# A nanobody against the immunity protein Imm1

Target, Imm1 from Kribbella solani: MTFTISAYFGSDGYEMPVETEAGVSNFIAHLLAEAKKDADNNLAALYINERPKNERGLPDHEIRVGINPKLSAAALGFTDVDGSFYAQGKRDGDADVPYFSEGHDESFPPDSVVTVELIRKAIMEMLTTGKRATDVNWKSVY

Starting nanobody: QVQLVETGGGLVQPGGSLRLSCTASGFSSRFYSFTWYRQAPGKQRELVAVIRVAIDIANYTDSVRGRFTISRDNTKNMVYLQMNSLKPEDTAVYYCNVGRSSSWGQGTQVTVSS

This is the structural model for those sequences.
Amino acid sequence: MTFTISAYFGSDGYEMPVETEAGVSNFIAHLLAEAKKDADNNLAALYINERPKNERGLPDHEIRVGINPKLSAAALGFTDVDGSFYAQGKRDGDADVPYFSEGHDESFPPDSVVTVELIRKAIMEMLTTGKRATDVNWKSVY
Amino acid sequence: QVQLVETGGGLVQPGGSLRLSCTASGFSSRFYSFTWYRQAPGKQRELVAVIRVAIDIANYTDSVRGRFTISRDNTKNMVYLQMNSLKPEDTAVYYCNVGRSSSWGQGTQVTVSS
Repeated sequence: MTFTISAYFGSDGYEMPVETEAGVSNFIAHLLAEAKKDADNNLAALYINERPKNERGLPDHEIRVGINPKLSAAALGFTDVDGSFYAQGKRDGDADVPYFSEGHDESFPPDSVVTVELIRKAIMEMLTTGKRATDVNWKSVY
Repeated sequence: QVQLVETGGGLVQPGGSLRLSCTASGFSSRFYSFTWYRQAPGKQRELVAVIRVAIDIANYTDSVRGRFTISRDNTKNMVYLQMNSLKPEDTAVYYCNVGRSSSWGQGTQVTVSS
């Protein structure tokens, strides 16, 4: 059975369904386009809809995707009960790599720079499995 | 623009408890985390605890796991750190943060001493 993902950009009222390979491509293109228009809106939150809710009716995980074209950077994060993780990629100096969502900055570790293709493949795997992608070198954020 | 105010610090004996509070304002996104850090004199600021708001999941550094509990209220604007079984090595200024933002409050001093 194929899983589905809901993607959110900044404000609560904007949701994009991500259900197919074309949907993943559309999500990435949209995030990149928004990032080019407004450097302060280049971070999305994604949730796999069919996963169980916790006791408060909230998702049991959170996927984060950032694309910062001015820094030639992109990032992938995953948080669940096991911890907060990021996809380890290329190191970009010693400073955290910033991403923004509606005036709130979030940063990823200096070795977090991945390709958009890695992100696309990871989302495709999660649409198939409903689990954190396995073809990613995950590292603990904390 | 983000403003952070930490309260609740003080002087306690080893084995004691304190509850820290943080008020955060100046942001509107609900896709963020609350984080507690601490900094002892002459040391770098280090992570203590984090809670991811949209999923209500907390993570802790190993040295405080089982002794400290991060929580938040229903308004998403207040975060707490319940500190139990305090040790002298927990002595530090404690700071809260939203996400990994560059905005910092003044912090609140916790001193654990006989």

The site was a largely acidic surface of strands and loops. In the starting design, binder F31 in CDR1 lay against target Y8, A45 and Y47. In CDR2, binder I55 and I57 covered target P59 to E62 and T79 to V81, while in CDR3, binder R100 paired with target D96.

Numbering is sequential along each chain, and residues belong to the binder unless labelled as the target's. All structures and binding outcomes here were computed, and none came from an assay.

## CDR2 and target P59 to E62

Step 1 engineered R30N and I55S into the starting design, greatly loosening predicted binding. I55 had rested on target P59, H61, E62 and T79, whereas R30 only grazed target Y8. The variant could not be placed reliably, but serine plausibly left too little side chain to fill the isoleucine's space.

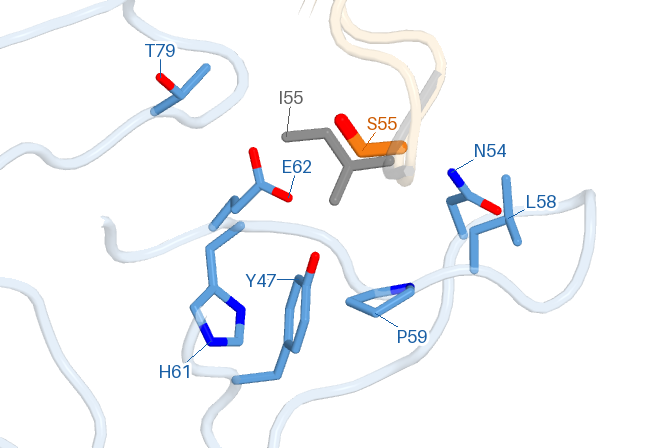
I55S laid onto the earlier pose, with the old side chain gray, the new one orange and target residues, including P59, H61 and E62, blue. The close-ups each come from a single predicted structure, whose polar contacts are dashed; the text follows the consensus of the predictions, so the two can differ.

Under A54I, I55M and G99R in step 2, predicted binding was severely impaired, and no dependable pose emerged. A54 and G99 had scarcely reached the target. Enlarging them may have crowded the interface, or flexible methionine may have replaced isoleucine poorly.

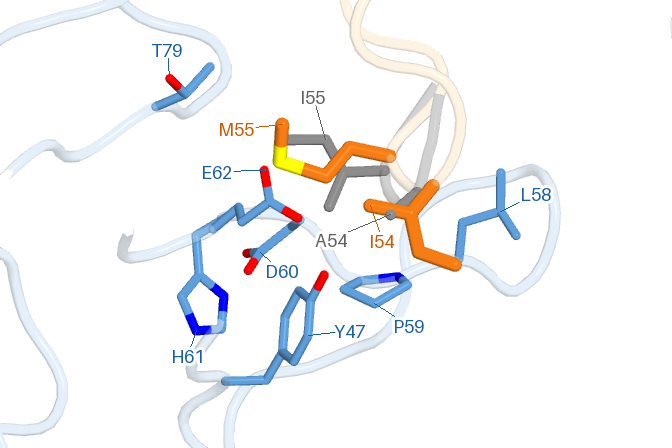
I55M and A54I beside target Y47, L58, P59 and E62.

The binder carrying I55L and G99W in step 3 showed a large loss of predicted affinity, again with no trustworthy pose. Leucine kept isoleucine's size but moved its branch, so either that shape or a bulky tryptophan near target H104 could have been responsible.

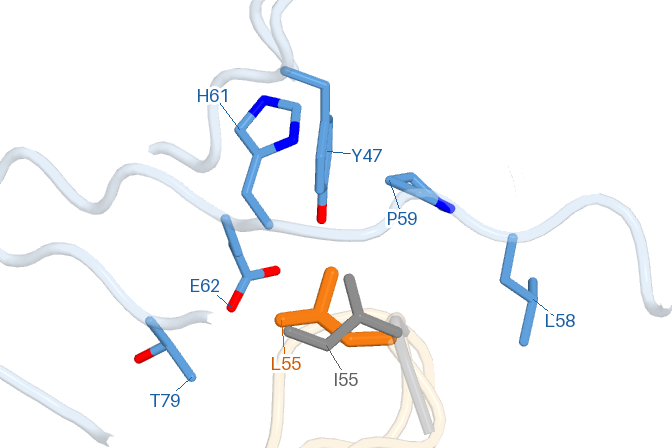
I55L among target P59, H61, E62 and T79.

## CDR1 and its neighbouring loops

After Y32N and R52S in step 4, predicted binding was about unchanged, and the starting design remained the running best. N32 gained a hydrogen bond to target H104. S52 gave up salt bridges to target E62 and E106 but also removed a positive charge beside target R64, so gains and losses may have cancelled.

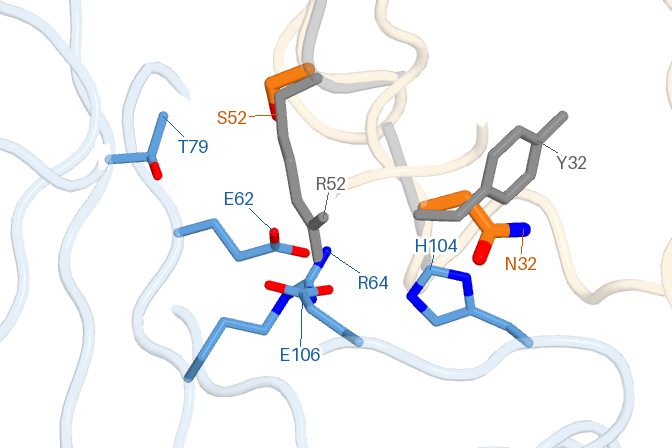
R52S and Y32N with target E62, R64, H104 and E106.

Introduced in step 5, F31M and R100K roughly preserved modelled binding and were not kept. Methionine held on to target A45 while trading target Y8 and Y47 for A44 and S101. Lysine retained the salt bridge to target D96, suggesting that either positive side chain could serve there.

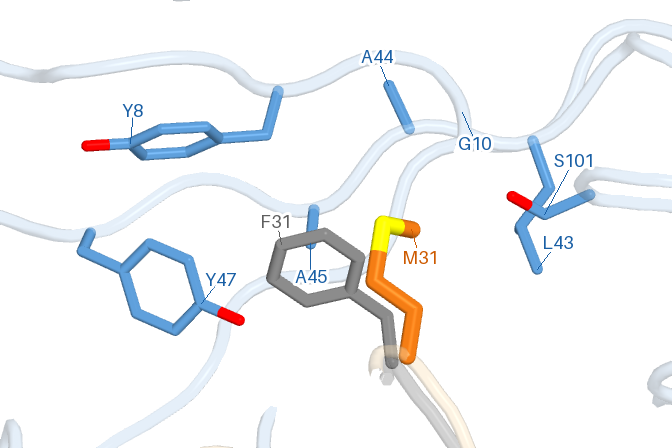
F31M near target Y8, A44, A45, Y47 and S101.

With I55W and V98N in step 6, computed binding was greatly impaired. V98 had leaned on target H104, and the variant's placement was too uncertain to read new contacts. Tryptophan may have been too large for the space beside target P59 and H61, though its effect was not isolated.

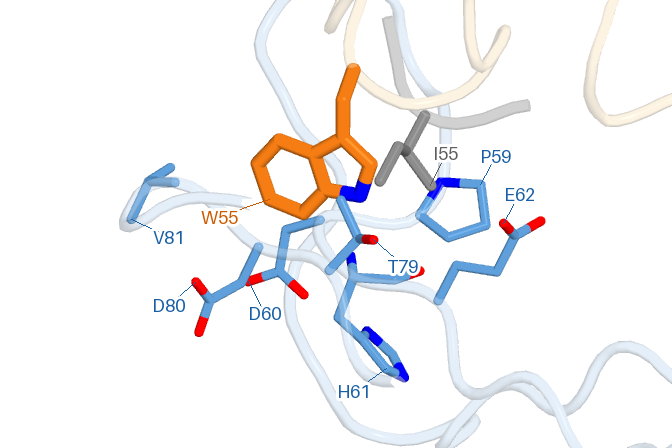
I55W beside target P59, H61, E62 and T79.

Compared with the running best, the binder carrying S28T, F31Y and Y32G in step 7 gained predicted affinity, and all three mutations were carried forward. Y31 kept the ring's contacts with target Y8, A45 and Y47, while S29, R30 and Y31 each gained a hydrogen bond involving target E102. T28 and G32 made little contact themselves, so the gain may have come from the loop settling differently.

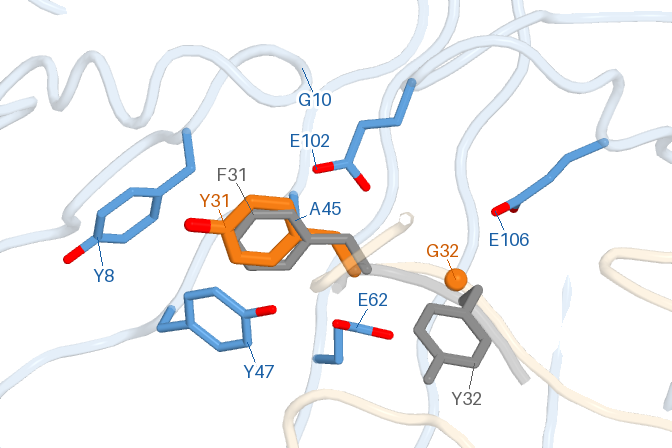
F31Y and Y32G with target Y8, A45, Y47, E102 and E106.

After Y31F and G32F in step 8, predicted binding was reduced. F31 still lay on the same patch, but the hydrogen bonds from positions 29 to 31 to target E102 disappeared, and F32 added little contact. Restoring a ring at 32 may have undone the loop's arrangement.

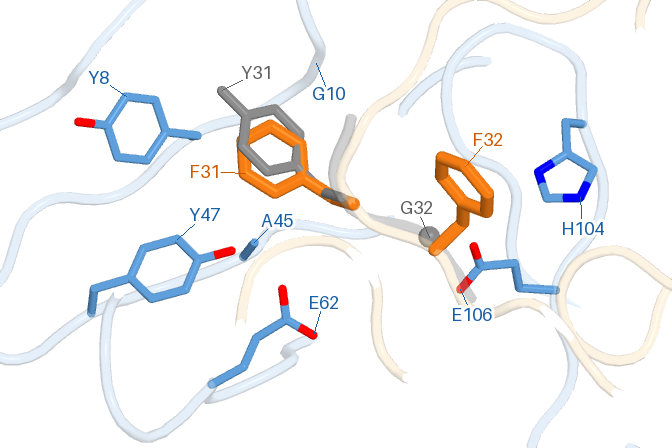
Y31F and G32F near target Y8, Y47, H104 and E106.

Built into the running best in step 9, Y31V, R52K and D56T sharply loosened modelled binding. Of the tyrosine's partners, valine reached only target A45. K52 lost the salt bridge to target E62 while staying near target R64, and T56 could not pair by charge with target R56. Any of these losses could have contributed.

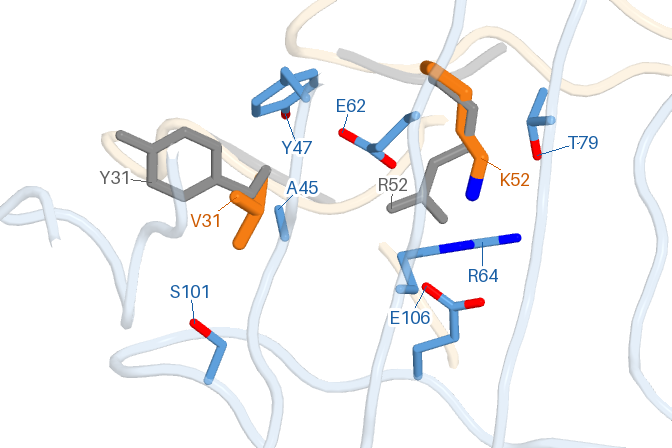
Y31V and R52K with target A45, E62, R64 and E106.

## The site from target E102 to Y142

Under S29L, I57M and R100A in step 10, predicted binding was impaired. M57 kept isoleucine's contacts with target D60, D80 and V81. However, L29 lost the hydrogen bond to target E102 and A100 lost the salt bridge to target D96, making these polar losses the likelier cause.

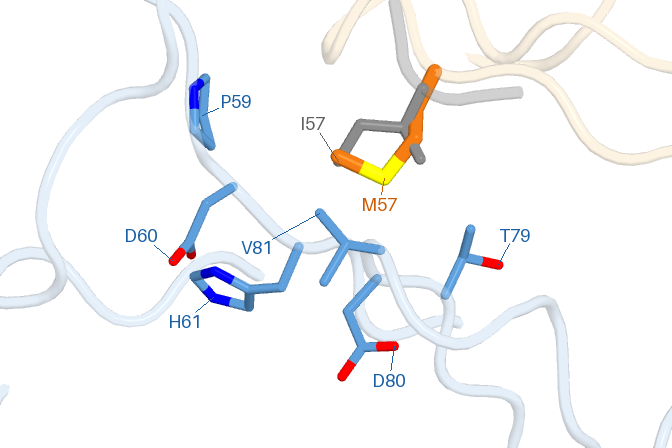
I57M beside target D60, D80 and V81.

The binder carrying R30F and I55T in step 11 lost computed affinity. Phenylalanine gave up the salt bridge to target E102. The smaller, more polar threonine still met target P59 but no longer target Y47, H61 or E62, and a backbone hydrogen bond to target N54 apparently did not compensate.

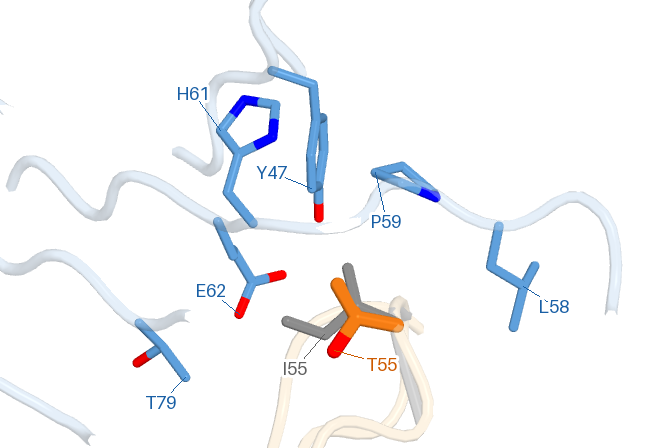
I55T among target Y47, P59, H61 and E62.

After S29A and S102R in step 12, modelled binding was reduced. Alanine lacked the hydroxyl that had bonded to target E102, and binder R102 lost the serine's backbone hydrogen bond to target D105. The added positive charge found no salt bridge, despite the acidic surroundings.

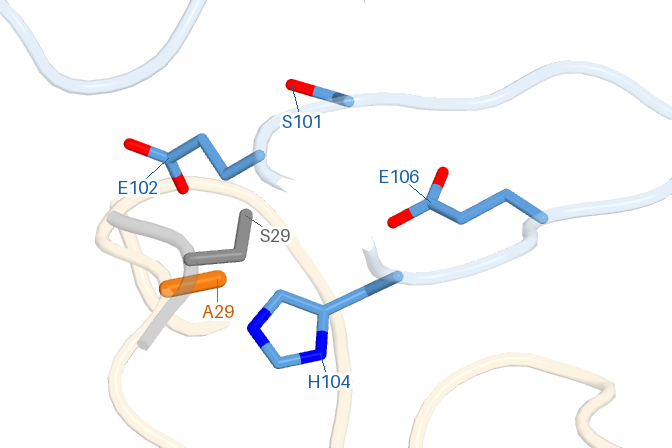
S29A near target S101, E102 and H104.

Engineered in at step 13, S29Y and N59I loosened predicted binding. Tyrosine only brushed target E102, suggesting that a hydroxyl needed serine's short reach to be useful here. I59 rested on target G83 and S84 but could not reproduce asparagine's hydrogen bonds to the backbone of target D80 and S84.

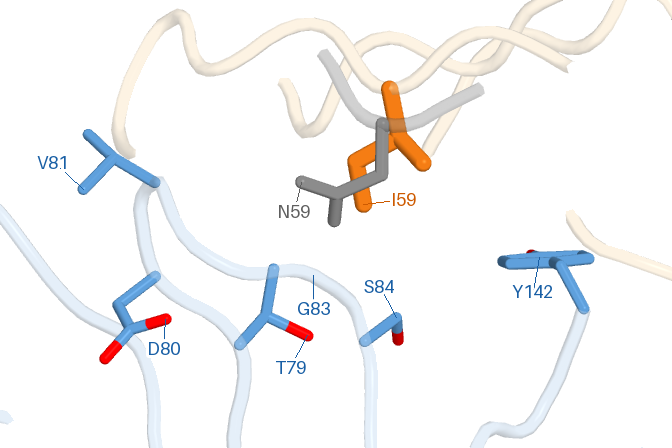
N59I with target D80, G83, S84 and Y142.

With R30K and Y31F in step 14, computed binding was roughly preserved, and the running best stood. F31 kept the contacts with target Y8, A45 and Y47, although both positions lost their bonds to target E102. Those bonds therefore seemed dispensable, which pointed toward G32F as the larger problem in step 8.

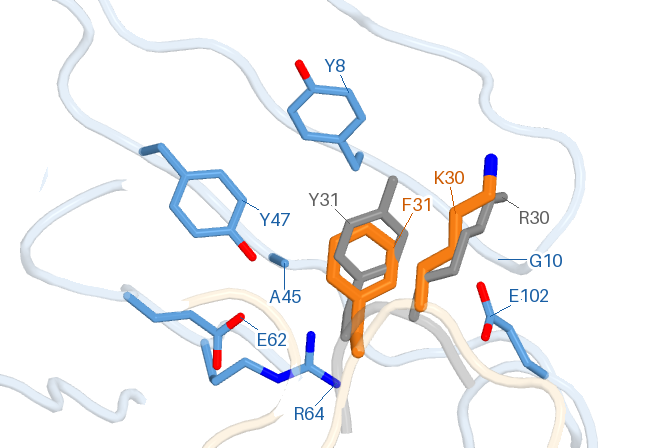
Y31F and R30K near target Y8, A45, Y47 and E102.

Against the running best, the binder carrying S29G, A54G and I55M in step 15 showed a large loss of predicted affinity. G29 lost the hydrogen bond to target E102, yet M55 kept most of isoleucine's partners. These contacts did not readily explain so large a drop; the two glycines may have made the loops too flexible.

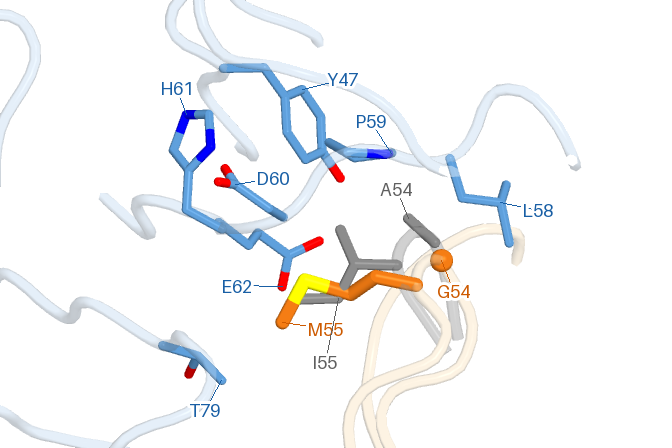
I55M and A54G beside target L58, P59, H61 and E62.

## Around target R56, R64 and E106

After R52S and D56E in step 16, predicted binding was improved, and both mutations joined the running best. The longer E56 kept the salt bridge to target R56 and also reached target L58. S52 made no lasting contact, and Y31 shifted from target Y8 and Y47 onto target R64 and E102. Removing arginine may have eased repulsion from target R64, but R52S had brought no net gain alongside Y32N, so neither mutation could be credited alone.

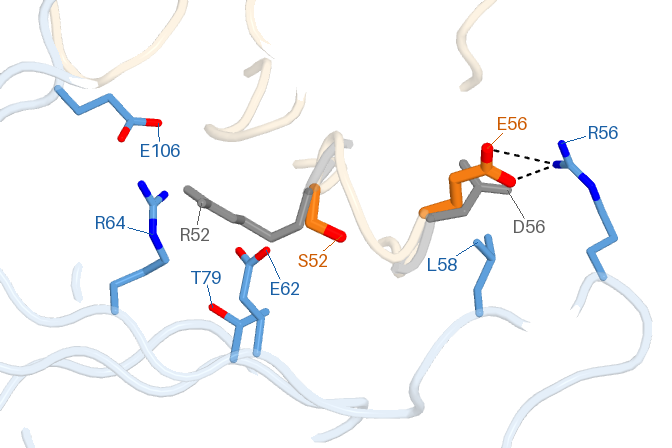
R52S and D56E with target R56, L58, E62 and R64.

Added in step 17, T28S, N59Y and G99S loosened modelled binding. S28 lost threonine's hydrogen bonds to target H104, and Y59 exchanged a hydrogen bond to target D80 for contact with target Y142. S99 kept the backbone pairing with target S107, so the other two mutations seemed likelier causes.

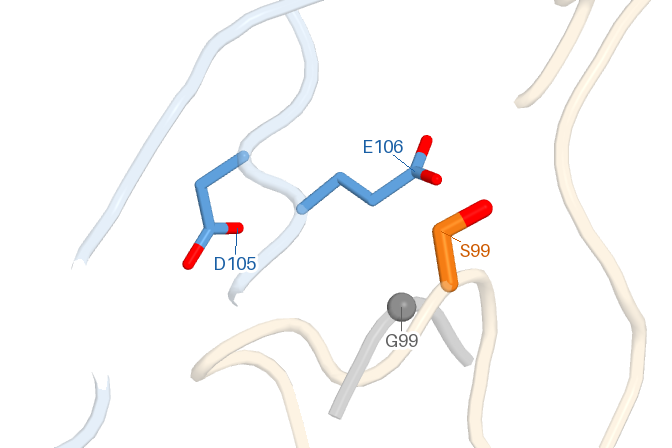
G99S beside target D105 and E106.

Under T28D and G32R in step 18, predicted binding was severely impaired. R32 gained a salt bridge to target E106, but position 28 lost its bonds to target H104, and S29 and R30 lost hydrogen bonds to target E102. An aspartate near this acidic surface, or bulk at 32, may have displaced CDR1.

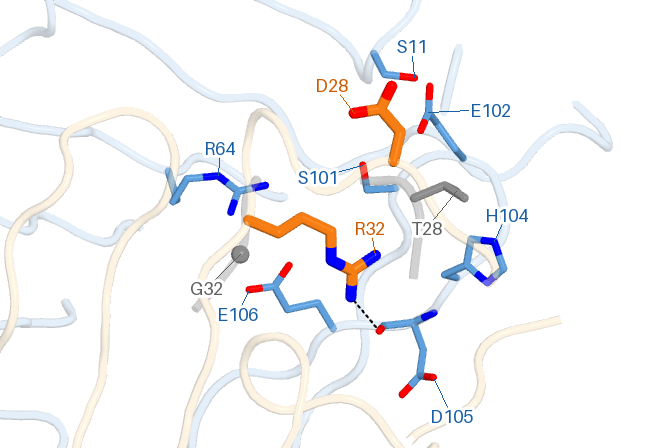
G32R and T28D with target S11, E102, H104 and E106.

## The whole interface

The best design came from step 16 and carried S28T, F31Y, Y32G, R52S and D56E. It was predicted to bind far better than the start, with a confidently modelled interface.

Final sequence: QVQLVETGGGLVQPGGSLRLSCTASGFTSRYGSFTWYRQAPGKQRELVAVISVAIEIANYTDSVRGRFTISRDNTKNMVYLQMNSLKPEDTAVYYCNVGRSSSWGQGTQVTVSS

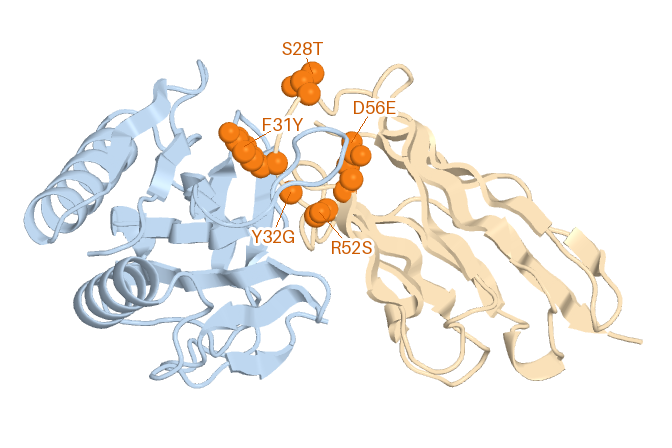
The final complex, with the target pale blue, the binder pale orange and side chains that differ from the start as orange spheres.

Because mutations always came in groups, the preferences at single positions remained inferences. In CDR1, the predictions favored T28 and S29 as short hydrogen-bonding partners for target H104 and E102, a sizeable side chain such as an aromatic ring at 31 over target A45, and glycine at 32. In CDR2, they favored isoleucines at 55 and 57 for packing, glutamate at 56 facing target R56 together with a small serine at 52, and N59 bonding to the target backbone. In CDR3, they favored keeping G99 against target S107 and a positive side chain at 100 for target D96.

The changes to avoid were replacing I55 or S29, which always accompanied weaker predicted binding, and putting bulky residues in place of G32 or G99. Although the site was acidic, every variant that introduced an arginine fared worse, so the predictions favored close fit and well-placed hydrogen bonds over extra positive charge.